Biochemist: The target is the CMP domain of human DNA-binding protein SATB2: GLMIPVFCVVEQLDGSLEYDNREEHAEFVLVRKDVLFSQLVETALLALGYSHSSAAQAQGIIKLGRWNPLPLSYVTDAPDATVADMLQDVYHVVTLKIQLQS

The starting antibody Fv, numbered sequentially along each chain, is: VH: QITLKESGPTLVKPTQTLTLTCTFSGFSPYRQLFIISWIRQPPGKALEWLASILGQDSSYNNPSLKSRLTVTKDTSKNQVVLTMTNMDPVDTATYYCARGLWYGDDAELFEVWGQGTLVTVSS VL: DIQMTQSPSSLSTSVGDRVTITCRASQGINNLVAWYQQKPGKAPKLLIYATDNLQSGVASRFSGSGSGTDFTFTISSLQPEDVATYFCQQLGSSPPTFGQGTKLEIK

Structural biologist: Every structure and effect here is computed rather than measured, with outcomes resting on a structure prediction model's interface score.

Biochemist: What happens with heavy L33G, L54H and S58W together?

Structural biologist: That variant is far inferior to the start by the score. Originally, heavy L33 touches target L64 and V90, heavy L54 meets target L64, W67 and L70, and heavy S58 rests on target L70. The variant cannot be placed reliably, so lost hydrophobic packing is only a plausible explanation.

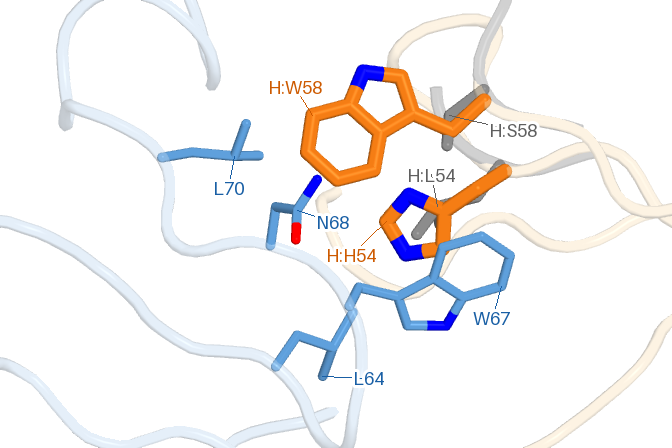
Heavy S58W and L54H near target L64, W67, N68 and L70, with the old binder laid onto the new pose, old side chains gray, new ones orange and target residues blue. These views use one predicted model apiece and draw its polar contacts as dashes; the text follows the consensus of the predictions, so the two can differ.

Biochemist: What about heavy Y30H, I35W, W102L and D106W?

Structural biologist: The set is computed to be unfavorable. At the start, heavy Y30's backbone hydrogen-bonds to target T76, heavy I35 and W102 both contact target W67, and heavy D106 forms a salt bridge with target R66. The new pose is too uncertain to show what replaces these contacts.

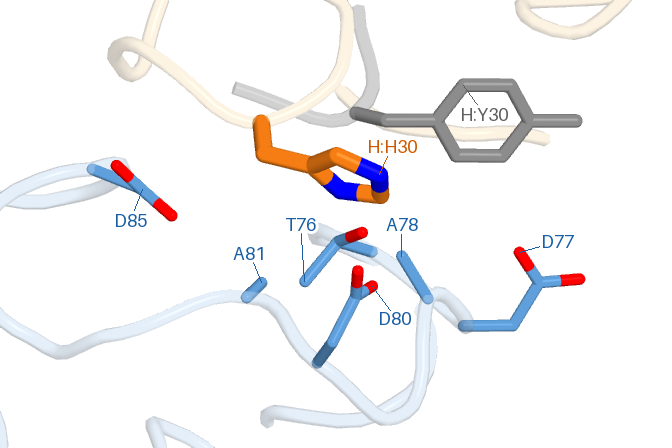
Heavy Y30H with target T76, D77, A78 and D80.

Biochemist: And heavy L54I alone, in CDR-H2?

Structural biologist: It is superior by the score and becomes the baseline for further mutations. Isoleucine keeps the contacts with target L64 and W67 but gives up L70. Branching nearer the backbone may suit this hydrophobic patch, though the contacts do not explain the gain.

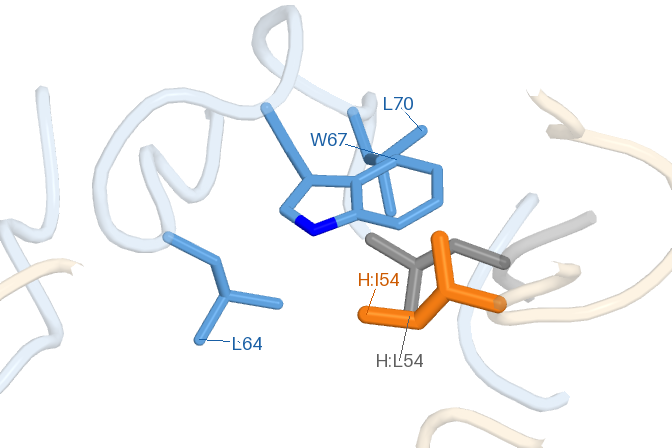
Heavy L54I beside target L64, W67 and L70.

Biochemist: What does the same swap do in CDR-H1, as heavy L33I?

Structural biologist: It is computed to be about neutral, so the baseline stands. The residue still meets target L64 and V75 but loses V90. Elsewhere, heavy I54 trades target W67 for L70, which suggests contacts are rearranged without net benefit.

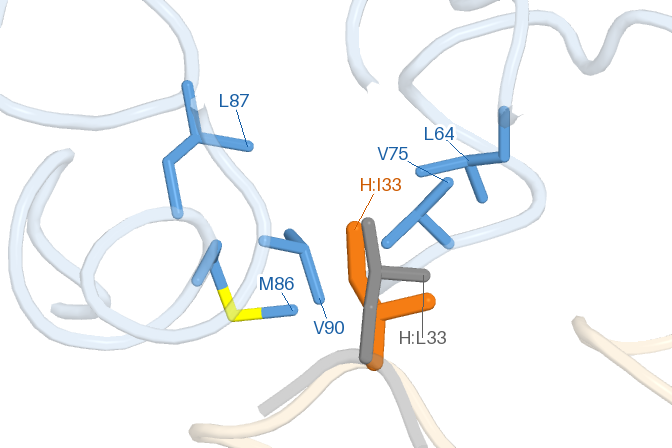
Heavy L33I among target L64, V75, M86 and V90.

Biochemist: Suppose heavy L33I comes with heavy Y30R and I35V.

Structural biologist: That is computed to be strongly favorable, and all three enter the baseline. Heavy R30 keeps the backbone bond to target T76, adds a salt bridge to D77 and lies against A78. Heavy I33 sits on target V75 and M86, while the smaller heavy V35 still reaches target W67. Pairing arginine with an acidic loop is an attractive explanation, but the arginine is never tested alone.

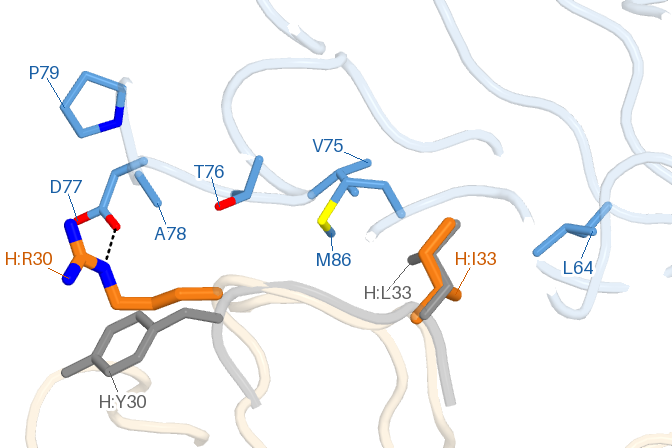
Heavy L33I and Y30R with target V75, T76, D77, A78 and M86.

Biochemist: How do heavy S58A, G100E and G104E fare with light P96F?

Structural biologist: They are inferior by the score and are dropped. Heavy A58 settles against target W67 and L70, and heavy E100 gains a salt bridge to target R66, while heavy E104 and light F96 make little or no contact. However, hydrogen bonds vanish between heavy Q32 and target D89, and between heavy Y60 and target N68. Replacing two flexible glycines might also strain CDR-H3.

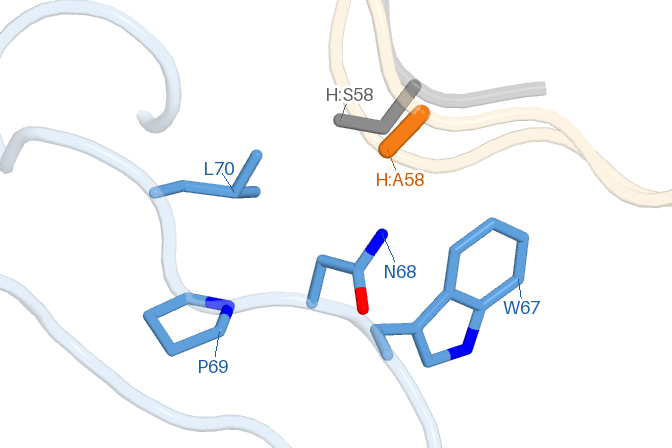
Heavy S58A next to target W67, N68 and L70.

Biochemist: What of heavy P29I, I33L, D57R and Y60K?

Structural biologist: This combination is computed to be unfavorable. Heavy L33 reaches more of the hydrophobic surface and heavy R57 finds target Y74, but heavy I29 has no stable partner. Heavy K60 stays on target W67 without the tyrosine's hydrogen bonds to N68. The added packing apparently fails to offset the losses, and no single mutation can be blamed.

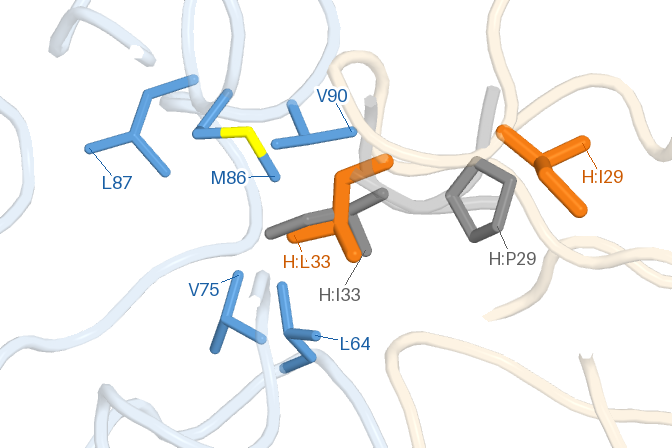
Heavy I33L and P29I near target L64, V75, M86 and V90.

Biochemist: What does heavy W102F do in CDR-H3?

Structural biologist: By the score, it is inferior to the baseline. Tryptophan covers target L64 and V90, whereas phenylalanine meets L64, W67 and V93. Nearby, heavy D105 loses its contacts with target G65 and W67. The smaller ring may seat the loop less well, despite being aromatic too.

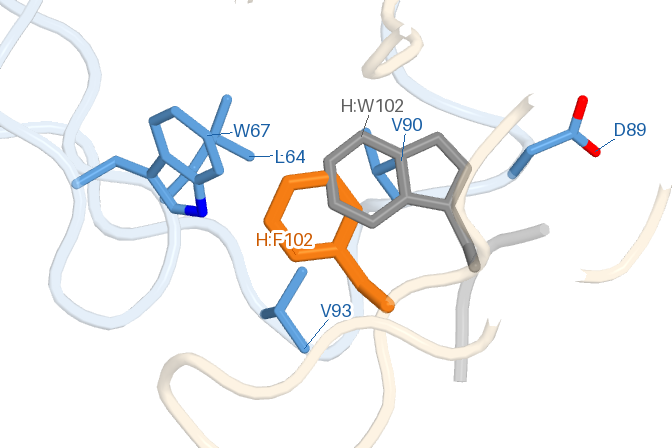
Heavy W102F with target L64, W67, V90 and V93.

Biochemist: And heavy Y60E, W102D and D105L?

Structural biologist: They come out about level by the score and are not kept. Heavy D102 has no lasting contact, but heavy L105 takes up target V90 and V93. Heavy E60 forms a salt bridge with target R66 as heavy D106 loses its own. I infer that the other mutations compensate for the missing tryptophan.

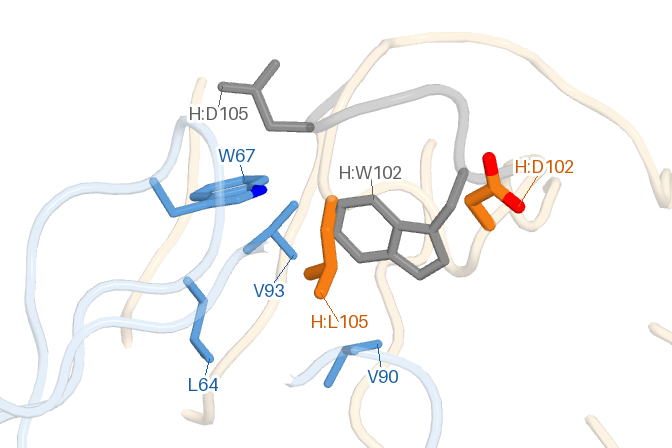
Heavy D105L and W102D by target L64, W67, V90 and V93, with the old binder overlaid on the new pose.

Biochemist: How does light P96F behave by itself?

Structural biologist: Its computed effect is roughly neutral, so proline stays. Phenylalanine reaches from CDR-L3 to target R66, which proline does not, but heavy Y60 loses its hydrogen bonds to target N68. The changes may cancel.

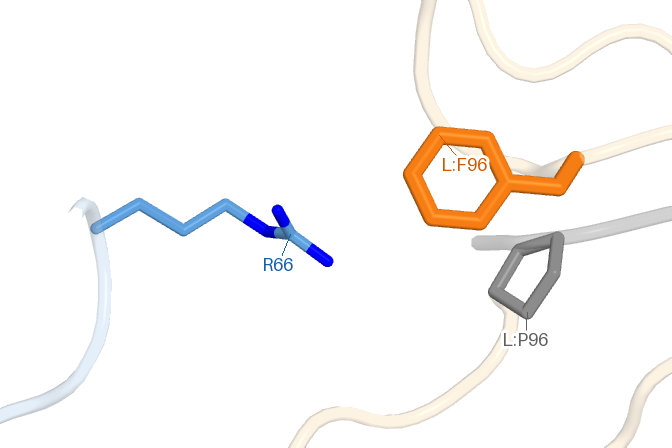
Light P96F beside target R66.

Biochemist: And heavy D105L by itself?

Structural biologist: The score is essentially unchanged, as is the baseline. Aspartate touches target G65 and V93 and hydrogen-bonds with R66 and W67. Leucine retains target G65 and bonds to R66 backbone to backbone, an interaction that needs no acidic side chain.

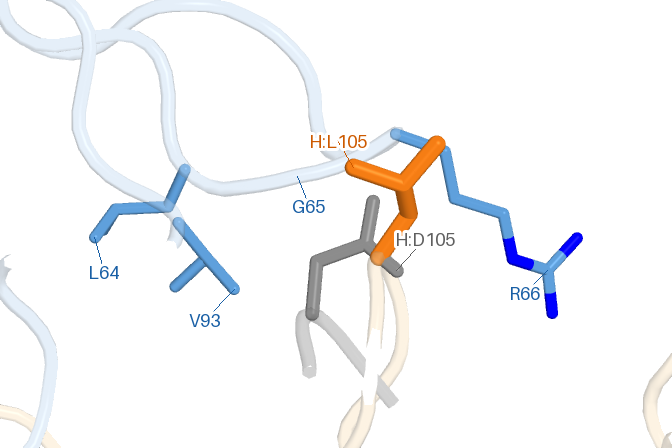
Heavy D105L near target G65, R66 and V93.

Biochemist: What if heavy Q32K joins heavy Y60E, W102D and D105L?

Structural biologist: The result is computed to be unfavorable. Heavy Q32 hydrogen-bonds to target D89, but the lysine goes to D77 instead. The pose shifts, with heavy R30 moving from target D77 to D80 and D85, and heavy R31 losing its salt bridge to target D80. Since the other three mutations are neutral together, lysine appears costly in this setting, perhaps because it reshuffles the charge pairs.

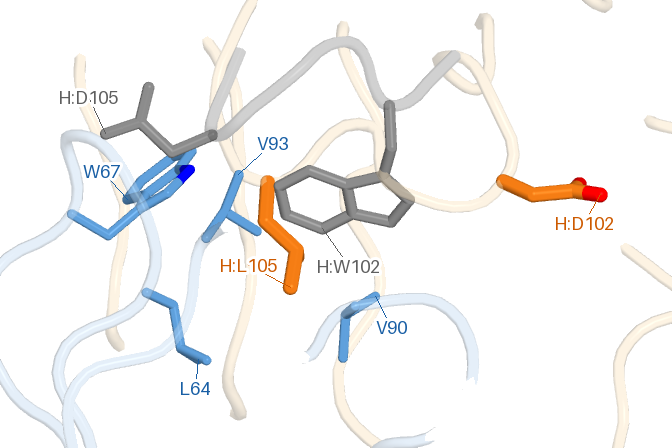
Heavy D105L and W102D with target L64, W67, V90 and V93, the old binder superposed on the new pose.

Biochemist: How about heavy Q32K with heavy Q56L, S59T and Y103E?

Structural biologist: This variant is superior by the score, and all four mutations join the baseline. Here heavy K32 forms a salt bridge with target D89, leaving D77 to heavy R30. Where glutamine only grazed target Y74, heavy L56 lies against Y74 and T76 and makes a backbone hydrogen bond with Y74. Heavy T59 and E103 have no consistent contact. The lysine and leucine are the likeliest contributors, though neither is isolated.

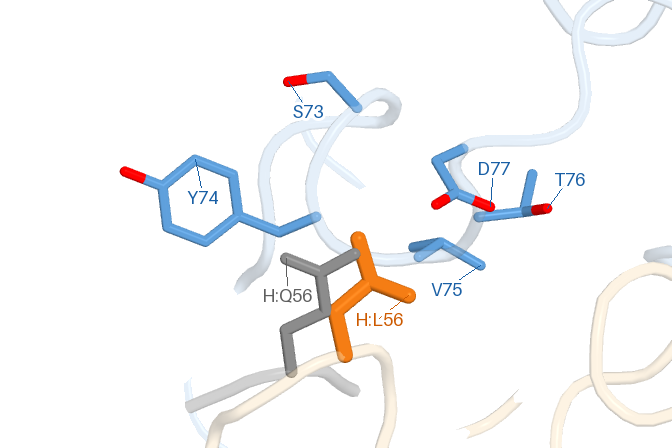
Heavy Q56L alongside target S73, Y74, V75 and T76.

Biochemist: What comes of light S94N?

Structural biologist: It is computed to be neutral and is not adopted. Serine and asparagine both just brush target R66, so this polar exchange at the edge seems to matter little.

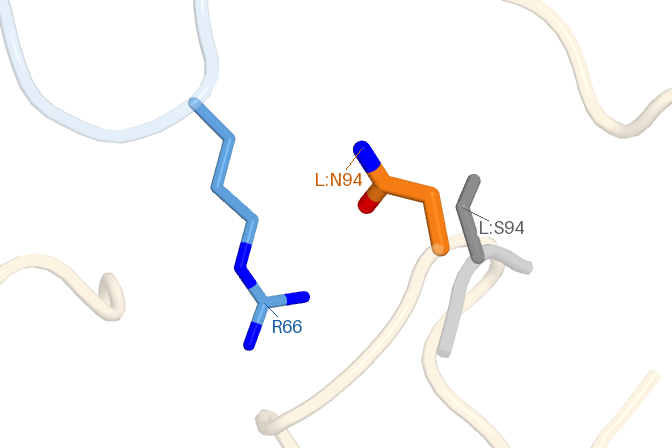
Light S94N near target R66.

Biochemist: And heavy D105I?

Structural biologist: It roughly ties with the baseline by the score, so aspartate remains. Isoleucine loses the contact with target G65 and finds no regular partner. As with leucine, the charge here appears dispensable.

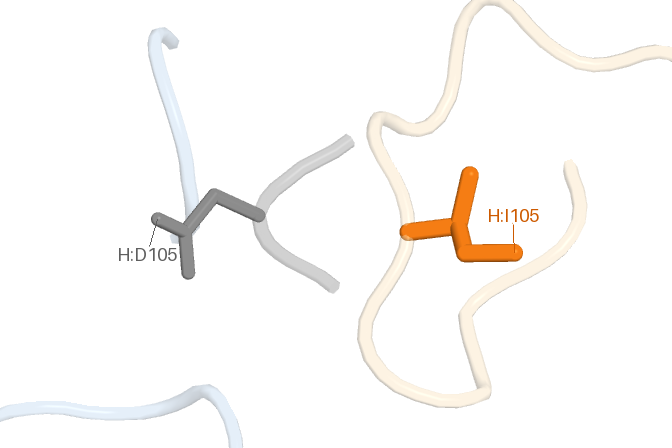
Heavy D105I, with the old binder laid onto the new pose and no target residue close enough to draw.

Biochemist: What about heavy S58A, G104E and D105L with light V33L?

Structural biologist: Together they are computed to make little difference, and none is retained. Heavy A58 fits closer to target L70, heavy E104 and L105 only skim target H92 and V93 respectively, and light L33 makes no stable contact. Modest packing gains may be offset by heavy R31 losing its salt bridge to target D85.

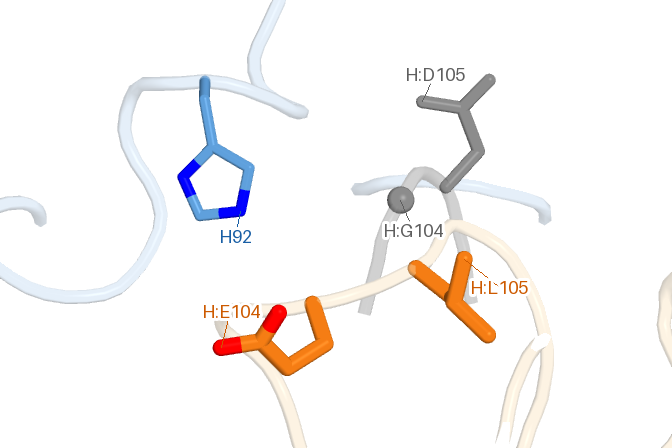
Heavy D105L and G104E near target H92, with the old binder overlaid on the new pose.

Biochemist: How do heavy R31N, I33L, L56Q and D106Q turn out?

Structural biologist: They are computed to be strongly unfavorable. Heavy N31 contacts target M86 in place of the salt bridges to D80 and D85, and heavy Q106 loses the bridge to target R66. Heavy Q56 leaves target Y74 and T76, while heavy L33 meets target I62, L64 and V75 in a different overall pose. Removing charge pairs and packing together probably undoes the original arrangement.

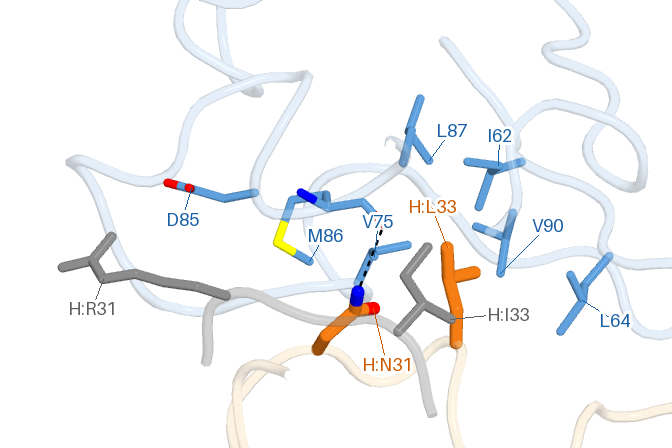
Heavy I33L and R31N among target I62, L64, V75, D85 and M86.

Biochemist: And heavy R30V, L56V and Y60H with light S94D?

Structural biologist: That variant is inferior by the score. Heavy V30 keeps the backbone bond to target T76 but cannot pair with D77. Heavy V56 still touches target Y74 but loses the backbone bond and the T76 contact, and heavy H60 keeps target W67 but loses N68. Light D94 gains a salt bridge to target R66, apparently too little to compensate.

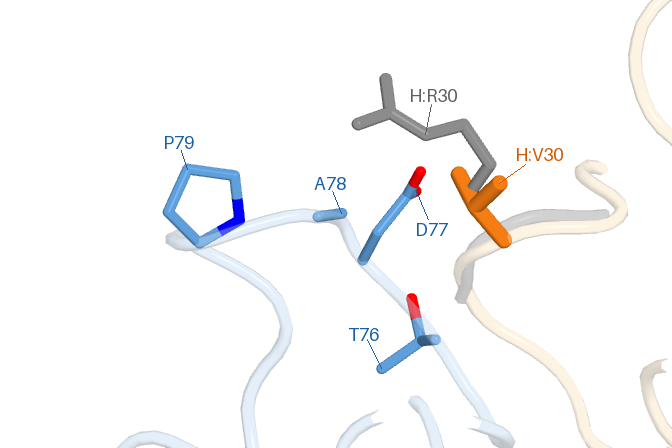
Heavy R30V with target T76, D77, A78 and P79.

Biochemist: Which design is best overall?

Structural biologist: The one carrying heavy Y30R, Q32K, L33I, I35V, L54I, Q56L, S59T and Y103E, with the light chain unchanged. It is far superior to the start by the score, and its interface is predicted with moderate confidence: VH: QITLKESGPTLVKPTQTLTLTCTFSGFSPRRKIFVISWIRQPPGKALEWLASIIGLDSTYNNPSLKSRLTVTKDTSKNQVVLTMTNMDPVDTATYYCARGLWEGDDAELFEVWGQGTLVTVSS VL: DIQMTQSPSSLSTSVGDRVTITCRASQGINNLVAWYQQKPGKAPKLLIYATDNLQSGVASRFSGSGSGTDFTFTISSLQPEDVATYFCQQLGSSPPTFGQGTKLEIK

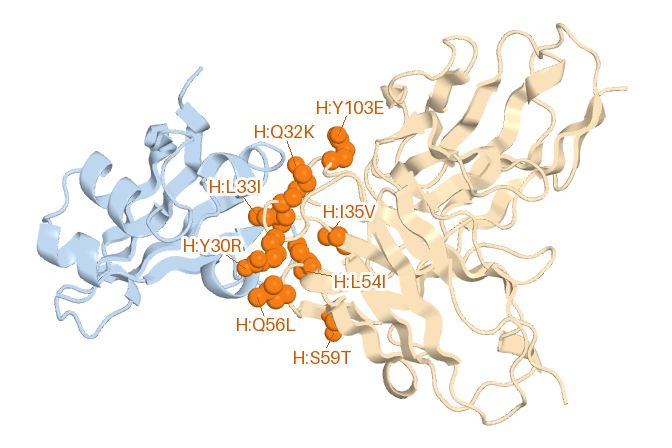
The whole final complex, with the target pale blue, the binder pale orange and side chains that differ from the start as orange spheres.

Biochemist: So what does this target want from a binder?

Structural biologist: The predictions favor a basic CDR-H1 facing the target's acidic residues: heavy R30 with target D77, heavy R31 with target D80 and D85, and heavy K32 with target D89. That lysine depends on its setting, since it can also accompany a shifted pose. Target R66 takes an acidic partner, here heavy D106.

They also favor branched hydrophobic side chains: heavy I33 on target L64, V75 and M86, heavy V35 and I54 around target W67, and heavy L56 against target Y74. Aromatic heavy W102 covers the patch around target L64 and V90, and heavy Y60 meets target W67 and N68. Only the preferences for isoleucine over leucine at heavy 54 and tryptophan over phenylalanine at heavy 102 rest on single mutations. The others are inferred from combinations.

Heavy 105 and light 94 and 96 tolerate the single changes tried, without gain. The predictions argue against stripping out the salt bridges, trading the central hydrophobic residues for glycine or polar ones, or shrinking heavy W102 without compensating contacts.